# Nanobody substitutions against an Asgard GRAM domain-containing protein

The target was a GRAM domain-containing protein from the Asgard group, possibly a single domain of it.

Target sequence: MVKKVFQKRISEIRDKFKGKNIIISLNSANFFGQDSYKSRQIRGNGVLVLTQEELYFEMWHPKKVLKIPTTTILKVEITKSFLRKSVFRKLLKVMFQNENGEEEAAAWWVSSLDKWIEELEKVKQ

Starting nanobody (VHH): EVQLVESGGGLVQAGGSLRLSCAASGFTLSSYATTWYRQAPGKEREWVAAIKKDGYTMYADSVKGRFTISRDNSKNTVYLQMNSLKPEDTAVYYCNVLIYDPSGKRKAYWGQGTQVTVSS

Here is the predicted structure of the unmutated complex.
Amino acid sequence: MVKKVFQKRISEIRDKFKGKNIIISLNSANFFGQDSYKSRQIRGNGVLVLTQEELYFEMWHPKKVLKIPTTTILKVEITKSFLRKSVFRKLLKVMFQNENGEEEAAAWWVSSLDKWIEELEKVKQ
Amino acid sequence: EVQLVESGGGLVQAGGSLRLSCAASGFTLSSYATTWYRQAPGKEREWVAAIKKDGYTMYADSVKGRFTISRDNSKNTVYLQMNSLKPEDTAVYYCNVLIYDPSGKRKAYWGQGTQVTVSS
């Protein structure tokens, strides 16, 4: 039901990748936040896309974009906690150098987590 | 000692070209990805282009088709060829490398930067 409501947004986001070689994607990744947002955390579902060049995330609503060039990825890991909160499921955590050159982390709940780890490890090298 | 030194910046008219160099010492550049960033006055630092260990090149949309990143392993140097320069390309350009620490996390190393000024 929620997925159907956001079909237009998903299509708009995916259209940005027409003609690009998508390694792996998920239309409904659940975003758990990123360090730089501190007390202004925005959580929600969005489209997560991996290409040779970037890990790209865009929320269905509100519009929020996180672009992580694959060369800026510092570490990829599985965690059961993020931003000092425990969760009852495994999360994809990506540590990266943000656009200011500072260390930052972001986390998602994703289906096929092991596949996401495998593909991210390949491209960050 | 890991060191990165940028050079090749200067003043150029719009439509002109410059070639930046990032010379590395204390490590082998071809073992890591090398990235160019730039920062204009009053703006946040911006990712520009990168060359991966295997030679794969990547560019920001704003510079695709105008900038070319390359590497010369014998000189331990990465280049940024900048063609069709525009006033909005005016910035200090930095090269950056992420090198693994003992924990397996990459650490960032930066050069001091080289100024590029594009006059209209």

The site ran from the target's Gln52–Glu53 loop, across helical Thr70–Thr72, to strand residues including Leu74 and Gln97. The binder met it with CDR2, CDR3, one CDR1 residue and part of its framework. Numbering is sequential along each chain, without an antibody scheme.

All structures were modelled, and every statement about binding rests on a computed assessment of the interface, not a measurement. Each candidate was made from the current lead, which changed only where stated.

## Leu98Tyr and Lys105Arg

With Leu98Tyr and Lys105Arg, predicted affinity worsened. In CDR3, Leu98 had rested against target Thr72 and Leu74, while Lys105 had no lasting contact. The candidate could not be placed reliably, so crowding by the tyrosine ring remained a guess.

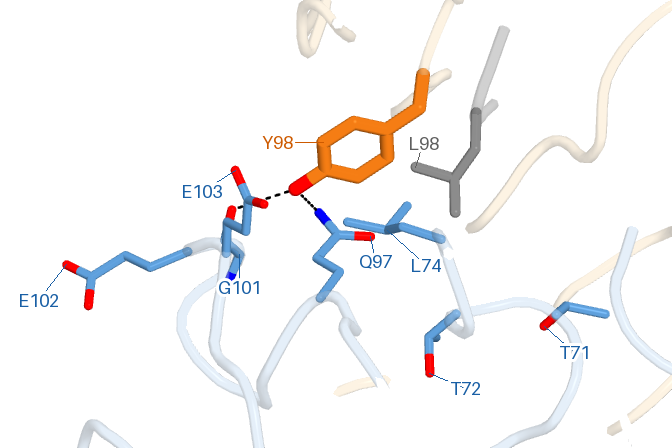
Leu98Tyr near target Thr72, Leu74 and Gln97, with the old side chain gray, the new one orange and target residues blue. Only one of the repeated predictions is pictured each time, with dashes for its possible hydrogen bonds; only those that persist from model to model count as bonds in the text.

## Leu98Pro and Ser103Asp

Leu98Pro with Ser103Asp greatly boosted predicted affinity, and this became the current lead. Pro98 traded leucine's contacts for packing on target Gln97 and a backbone hydrogen bond to Gln125. Binder position 103 stayed out of contact, while binder Ala33 and Lys53 also reached target Gln125. Proline may have helped by restricting CDR3's shape, though it was not tested alone.

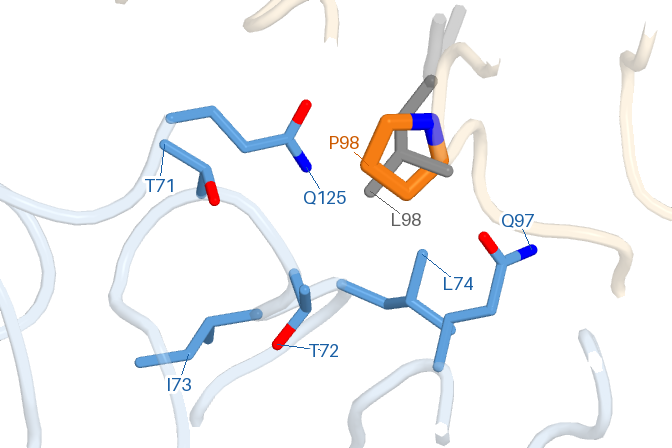
Leu98Pro near target Leu74, Gln97 and Gln125.

## Leu29Phe and Ala108Pro

Computationally, the binder carrying Leu29Phe and Ala108Pro bound better, and it became the current lead. CDR1 position 29 had no lasting contact either way. In CDR3, Ala108 had only grazed the target, whereas Pro108 lay against its Leu74, Gln97 and Glu103. A compact, rigid ring plausibly suited that surface, although Phe29 could have contributed indirectly.

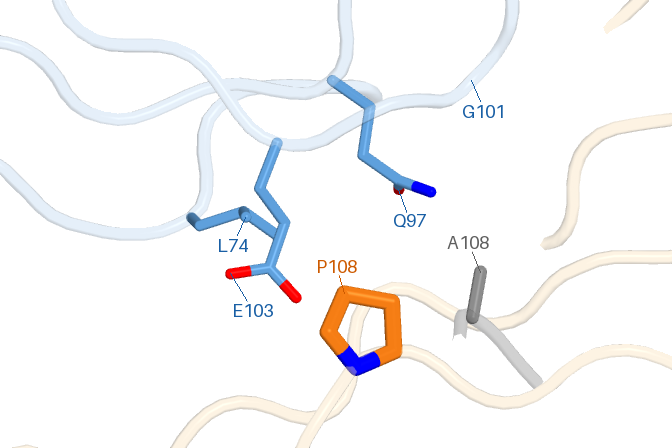
Ala108Pro near target Leu74, Gln97 and Glu103.

## Tyr56Leu and Tyr100Glu

Tyr56Leu and Tyr100Glu gave a binder predicted to be stronger, which took over as the current lead. In CDR2, Leu56 kept tyrosine's packing on target Gln52 and Glu53 but lost its hydrogen bond. In CDR3, Glu100 gave up contact with target Leu74, Lys75 and Met95. Meanwhile, binder Pro98 reached Leu74, Lys105 reached Lys75, and Lys52 gained a hydrogen bond to target Gln52. The benefit may have come from this resettling.

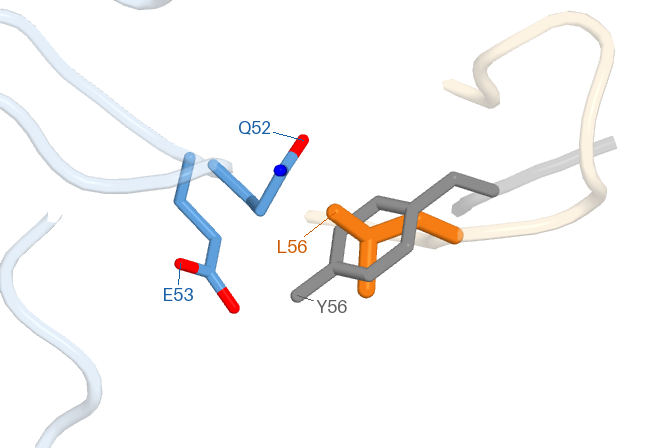
Tyr56Leu beside target Gln52 and Glu53.

## Leu56Val and Pro108Ser

When Leu56Val and Pro108Ser went in, predicted affinity fell sharply. The shorter valine touched target Glu53 but no longer Gln52. Ser108 hydrogen-bonded to target Gln97 but left Leu74, and binder Lys105 came away from Lys75 and Met95. A new polar contact apparently could not repay the lost packing.

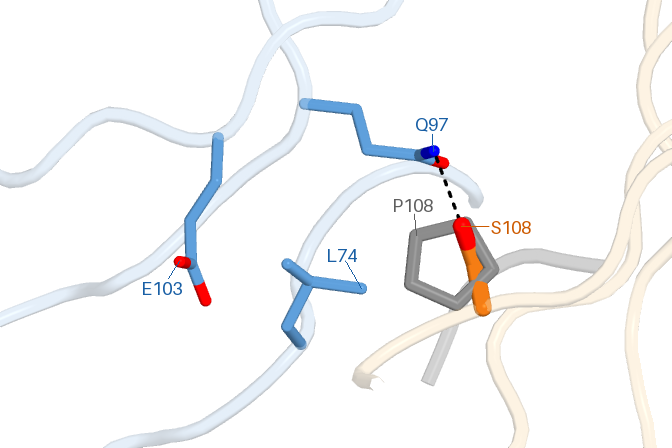
Pro108Ser near target Leu74, Gln97 and Glu103.

## Met58Asp and Arg106Leu

Met58Asp and Arg106Leu were expected to make binding neither stronger nor weaker, and were not kept. In CDR2, Asp58 still touched target Glu53 but lost Thr71. In CDR3, Leu106 exchanged arginine's contacts with target Lys124 for Gln125, while preserving both the packing and the backbone pairing with Leu74. That pairing needs no particular side chain, which may explain the tolerance.

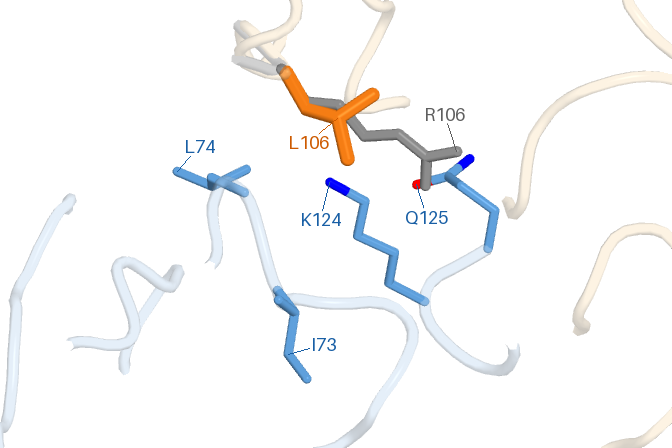
Arg106Leu near target Leu74, Lys124 and Gln125.

## Gly104Ser and Lys105Leu

With Gly104Ser and Lys105Leu, predicted affinity worsened greatly. Gly104 had only brushed the target, but Lys105 had lain along its Lys75 and Met95 and formed a salt bridge with Glu103. Neither replacement held a contact, and binder Arg106 lost target Leu74. Removing the charge, or glycine's backbone freedom, may have displaced the loop.

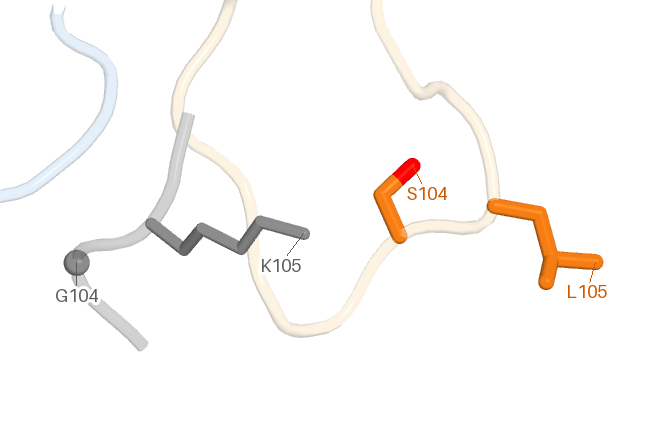
Gly104Ser and Lys105Leu, with the old binder laid onto the new pose and no target residue near enough to draw.

## Met58Tyr and Pro108Glu

Met58Tyr with Pro108Glu severely compromised predicted affinity. Met58 had covered target Glu53 and Thr71, and Pro108 had covered Leu74 and Gln97. No dependable pose emerged, although an acid would plausibly sit poorly beside target Leu74 and Glu103.

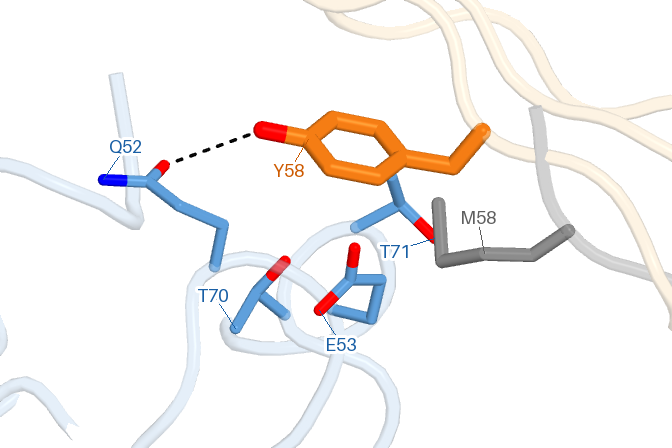
Met58Tyr near target Gln52, Glu53 and Thr71.

## Lys52Ile and Lys105Tyr

Computationally, the binder carrying Lys52Ile and Lys105Tyr bound far less well than the current lead. In CDR2, Lys52 had hydrogen-bonded to target Gln52 and Thr70, which isoleucine could not do, though it still touched Thr71. Tyr105 kept target Lys75 and Met95, added Leu74, and replaced the Glu103 salt bridge with a hydrogen bond. The loss at binder position 52 looked the likelier cause.

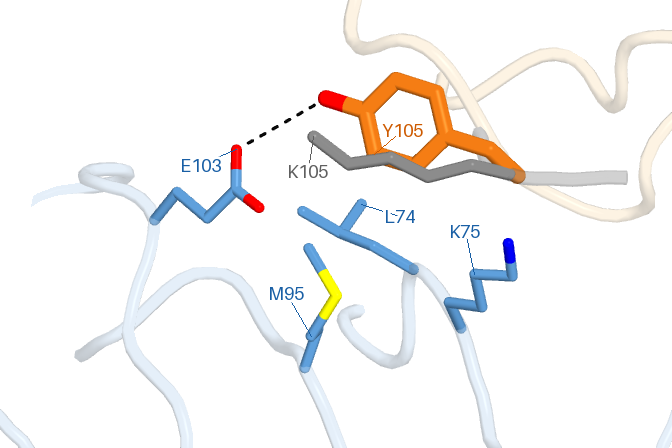
Lys105Tyr among target Leu74, Lys75, Met95 and Glu103.

## Lys105Tyr and Lys107Arg

Lys105Tyr with Lys107Arg was predicted to be on par with the current lead, and was not adopted. Tyr105 made the same contacts as in the previous candidate, and CDR3 position 107 stayed out of contact. Tyrosine thus seemed a workable stand-in for Lys105, pointing to Lys52Ile as the source of the previous drop.

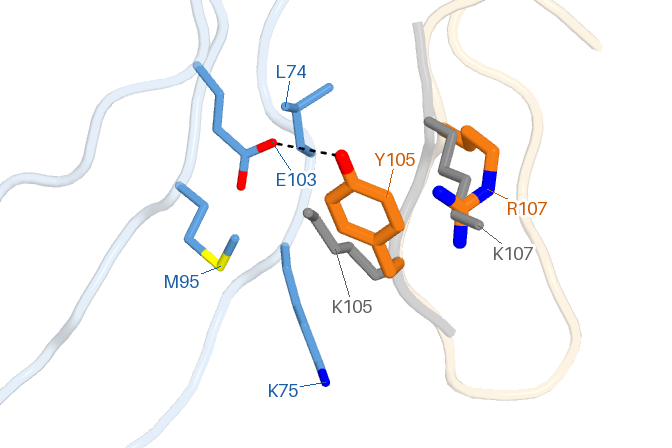
Lys105Tyr and Lys107Arg, with target Leu74, Lys75, Met95 and Glu103.

## Lys52Val and Gly104Tyr

When Lys52Val and Gly104Tyr were introduced, predicted affinity fell steeply. Valine lacked the amine that had bonded to target Gln52 and Thr70, and tyrosine added bulk where glycine had skimmed target Leu74 and Lys124. Without a reliable pose, either could have been responsible.

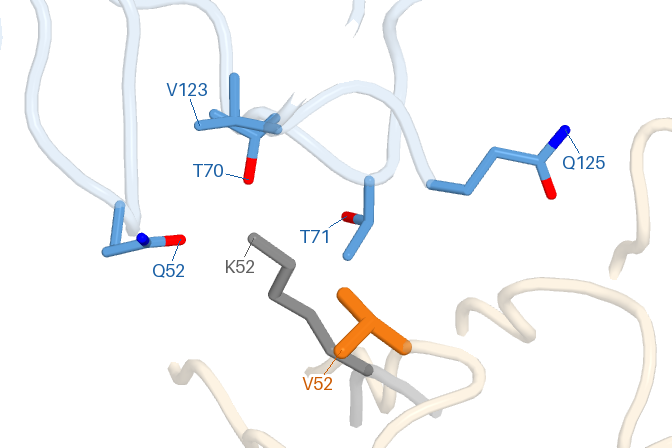
Lys52Val near target Gln52, Thr70 and Thr71.

## Leu56Ser and Pro98Ile

Leu56Ser and Pro98Ile were expected to make binding much weaker. Ser56 lost hold of target Gln52 and Glu53. Ile98 touched more than proline had, adding target Thr72 and Gln97 to Leu74, yet binder Lys105 left Lys75 and Met95. Extra local contact may have come at the expense of the loop's overall fit.

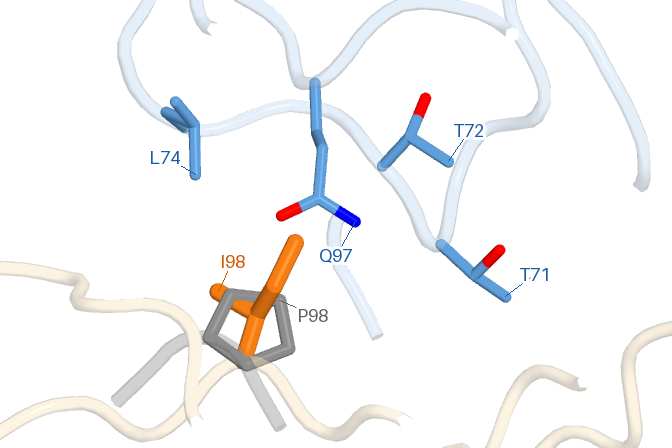
Pro98Ile near target Thr72, Leu74 and Gln97.

## Pro98Leu and Lys105Leu

With Pro98Leu and Lys105Leu, predicted affinity worsened. The restored Leu98 regained target Thr72, but binder Pro108 lost Leu74 and Gln97. Leu105 kept only target Lys75 and had no polar group for Glu103. Both substitutions plausibly loosened CDR3's fit.

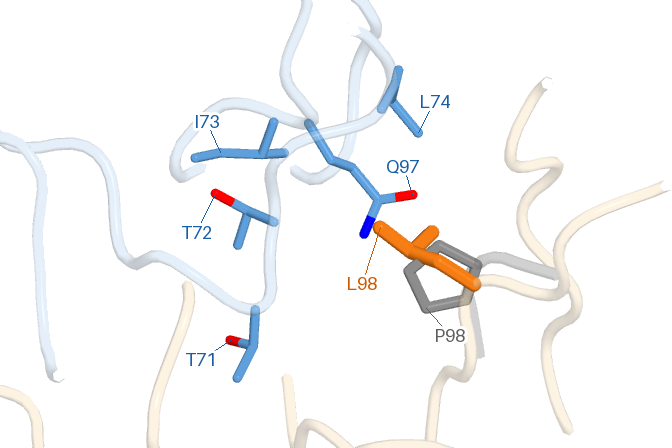
Pro98Leu near target Thr72, Leu74 and Gln97.

## Lys105Phe and Pro108Arg

Lys105Phe with Pro108Arg badly compromised predicted affinity, and the binder could not be placed with confidence. Phenylalanine lacked a hydrogen-bond donor for target Glu103, and arginine put a long, charged chain where proline had met target Leu74 and Gln97. Their effects could not be separated.

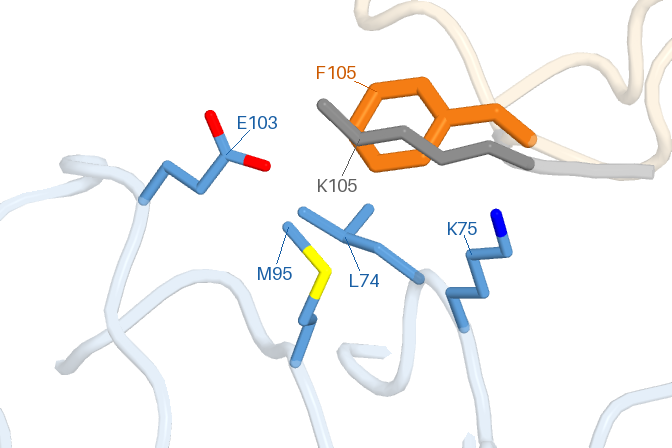
Lys105Phe near target Lys75, Met95 and Glu103.

## Lys52Glu and Pro108Leu

Computationally, the binder carrying Lys52Glu and Pro108Leu bound far worse than the current lead. Leu108 kept proline's contacts and added target Glu103. Glu52, however, lost lysine's hydrogen bonds and only grazed target Thr71, from which binder Ala33 and Ala50 also withdrew. The charge reversal probably unseated this side of the interface.

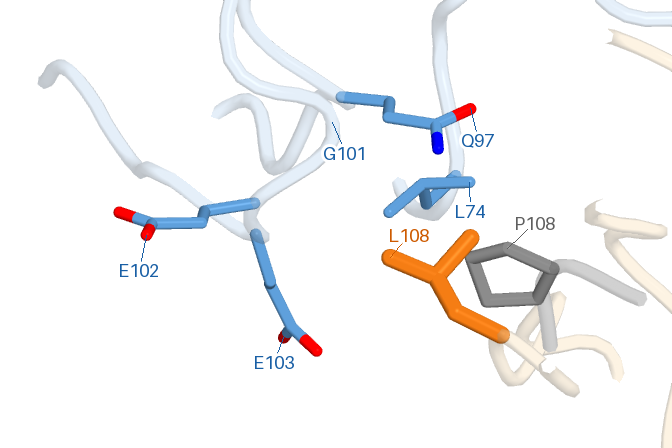
Pro108Leu near target Leu74, Gln97 and Glu103.

## Ala33Phe and Leu56Tyr

Ala33Phe and Leu56Tyr gave a binder predicted to be much poorer. In CDR1, Phe33 kept target Thr71 and added Lys124 and Gln125, while Tyr56 recovered its hydrogen bond to target Glu53. Binder Arg106 sat near the like-charged target Lys124, but it had also done so in the tolerated Lys105Tyr and Lys107Arg candidate. The contacts did not explain the drop.

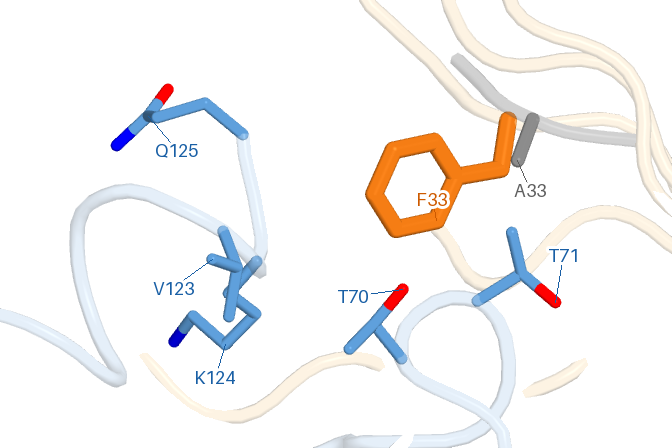
Ala33Phe near target Thr71, Lys124 and Gln125.

## Met58Val and Pro108Asp

When Met58Val and Pro108Asp went in, predicted affinity fell far below that of the current lead, with no trustworthy pose. Valine offered less reach toward target Glu53 and Thr71. Since the short Asp58 had been tolerated earlier, suspicion fell more on placing an acid beside target Leu74 and Glu103.

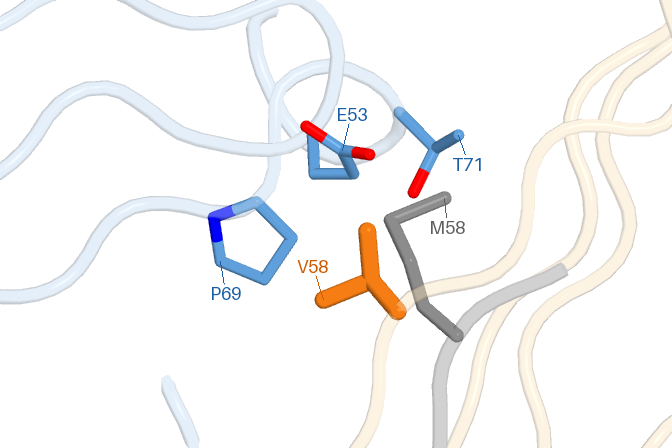
Met58Val near target Glu53, Pro69 and Thr71.

## Lys52Gln and Asn96Tyr

Lys52Gln and Asn96Tyr were expected to weaken binding greatly. Glutamine could still donate hydrogen bonds to target Gln52 and Thr70, but was shorter than lysine and uncharged. Tyrosine replaced the small CDR3 amide that had bonded to target Gln97. No reliable pose was available to distinguish these explanations.

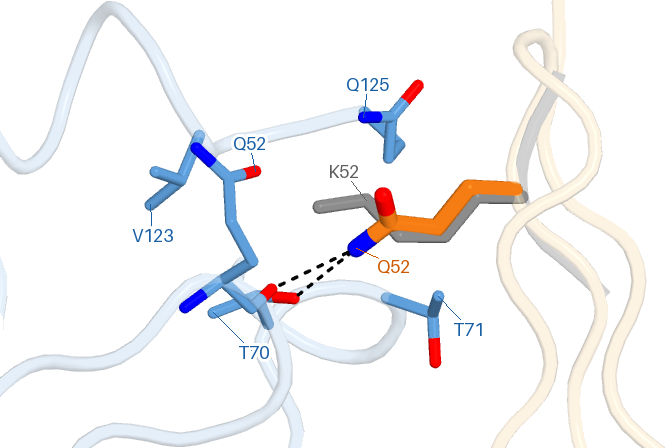
Lys52Gln near target Gln52, Thr70 and Thr71.

## The final design and what the predictions favored

The best design carried Leu29Phe, Tyr56Leu, Leu98Pro, Tyr100Glu, Ser103Asp and Ala108Pro. It was predicted to bind far better than the start, with a confidently modelled interface.

Final sequence: EVQLVESGGGLVQAGGSLRLSCAASGFTFSSYATTWYRQAPGKEREWVAAIKKDGLTMYADSVKGRFTISRDNSKNTVYLQMNSLKPEDTAVYYCNVPIEDPDGKRKPYWGQGTQVTVSS

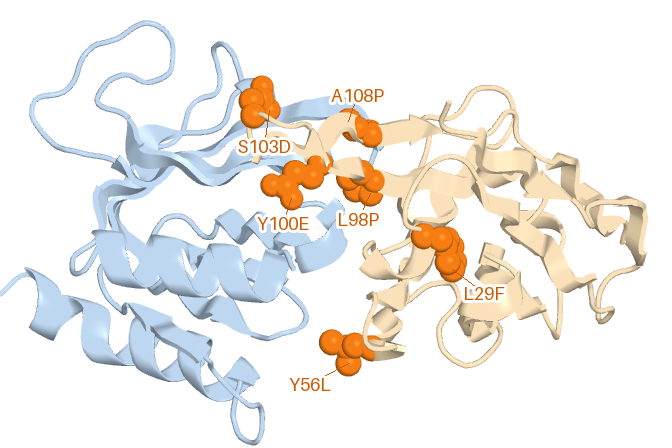
The whole final complex, with the target pale blue, the binder pale orange and side chains that differ from the start as orange spheres.

Around target Gln52, Thr70 and Thr71, the predictions favored binder Lys52 as a long, charged hydrogen-bond donor, with small Ala33 and Ala50 against Thr71. Leu56 was long enough to cover both target Gln52 and Glu53.

Along target Leu74, they favored compact prolines at binder positions 98 and 108 and backbone pairing from position 106. Binder position 105 did best with lysine or tyrosine, each able to lie on target Lys75 and Met95 while offering a polar tip to Glu103. Binder Asn96 bonded to target Gln97, and framework residues including Tyr37 and Trp47 held the target's Glu99–Gly101 turn.

Because substitutions came in pairs, the cautions remained inferences. The predictions disfavored replacing binder Lys52 or Gly104, enlarging Ala33, shortening Leu56, making position 105 purely nonpolar, and putting a polar or charged side chain at 108.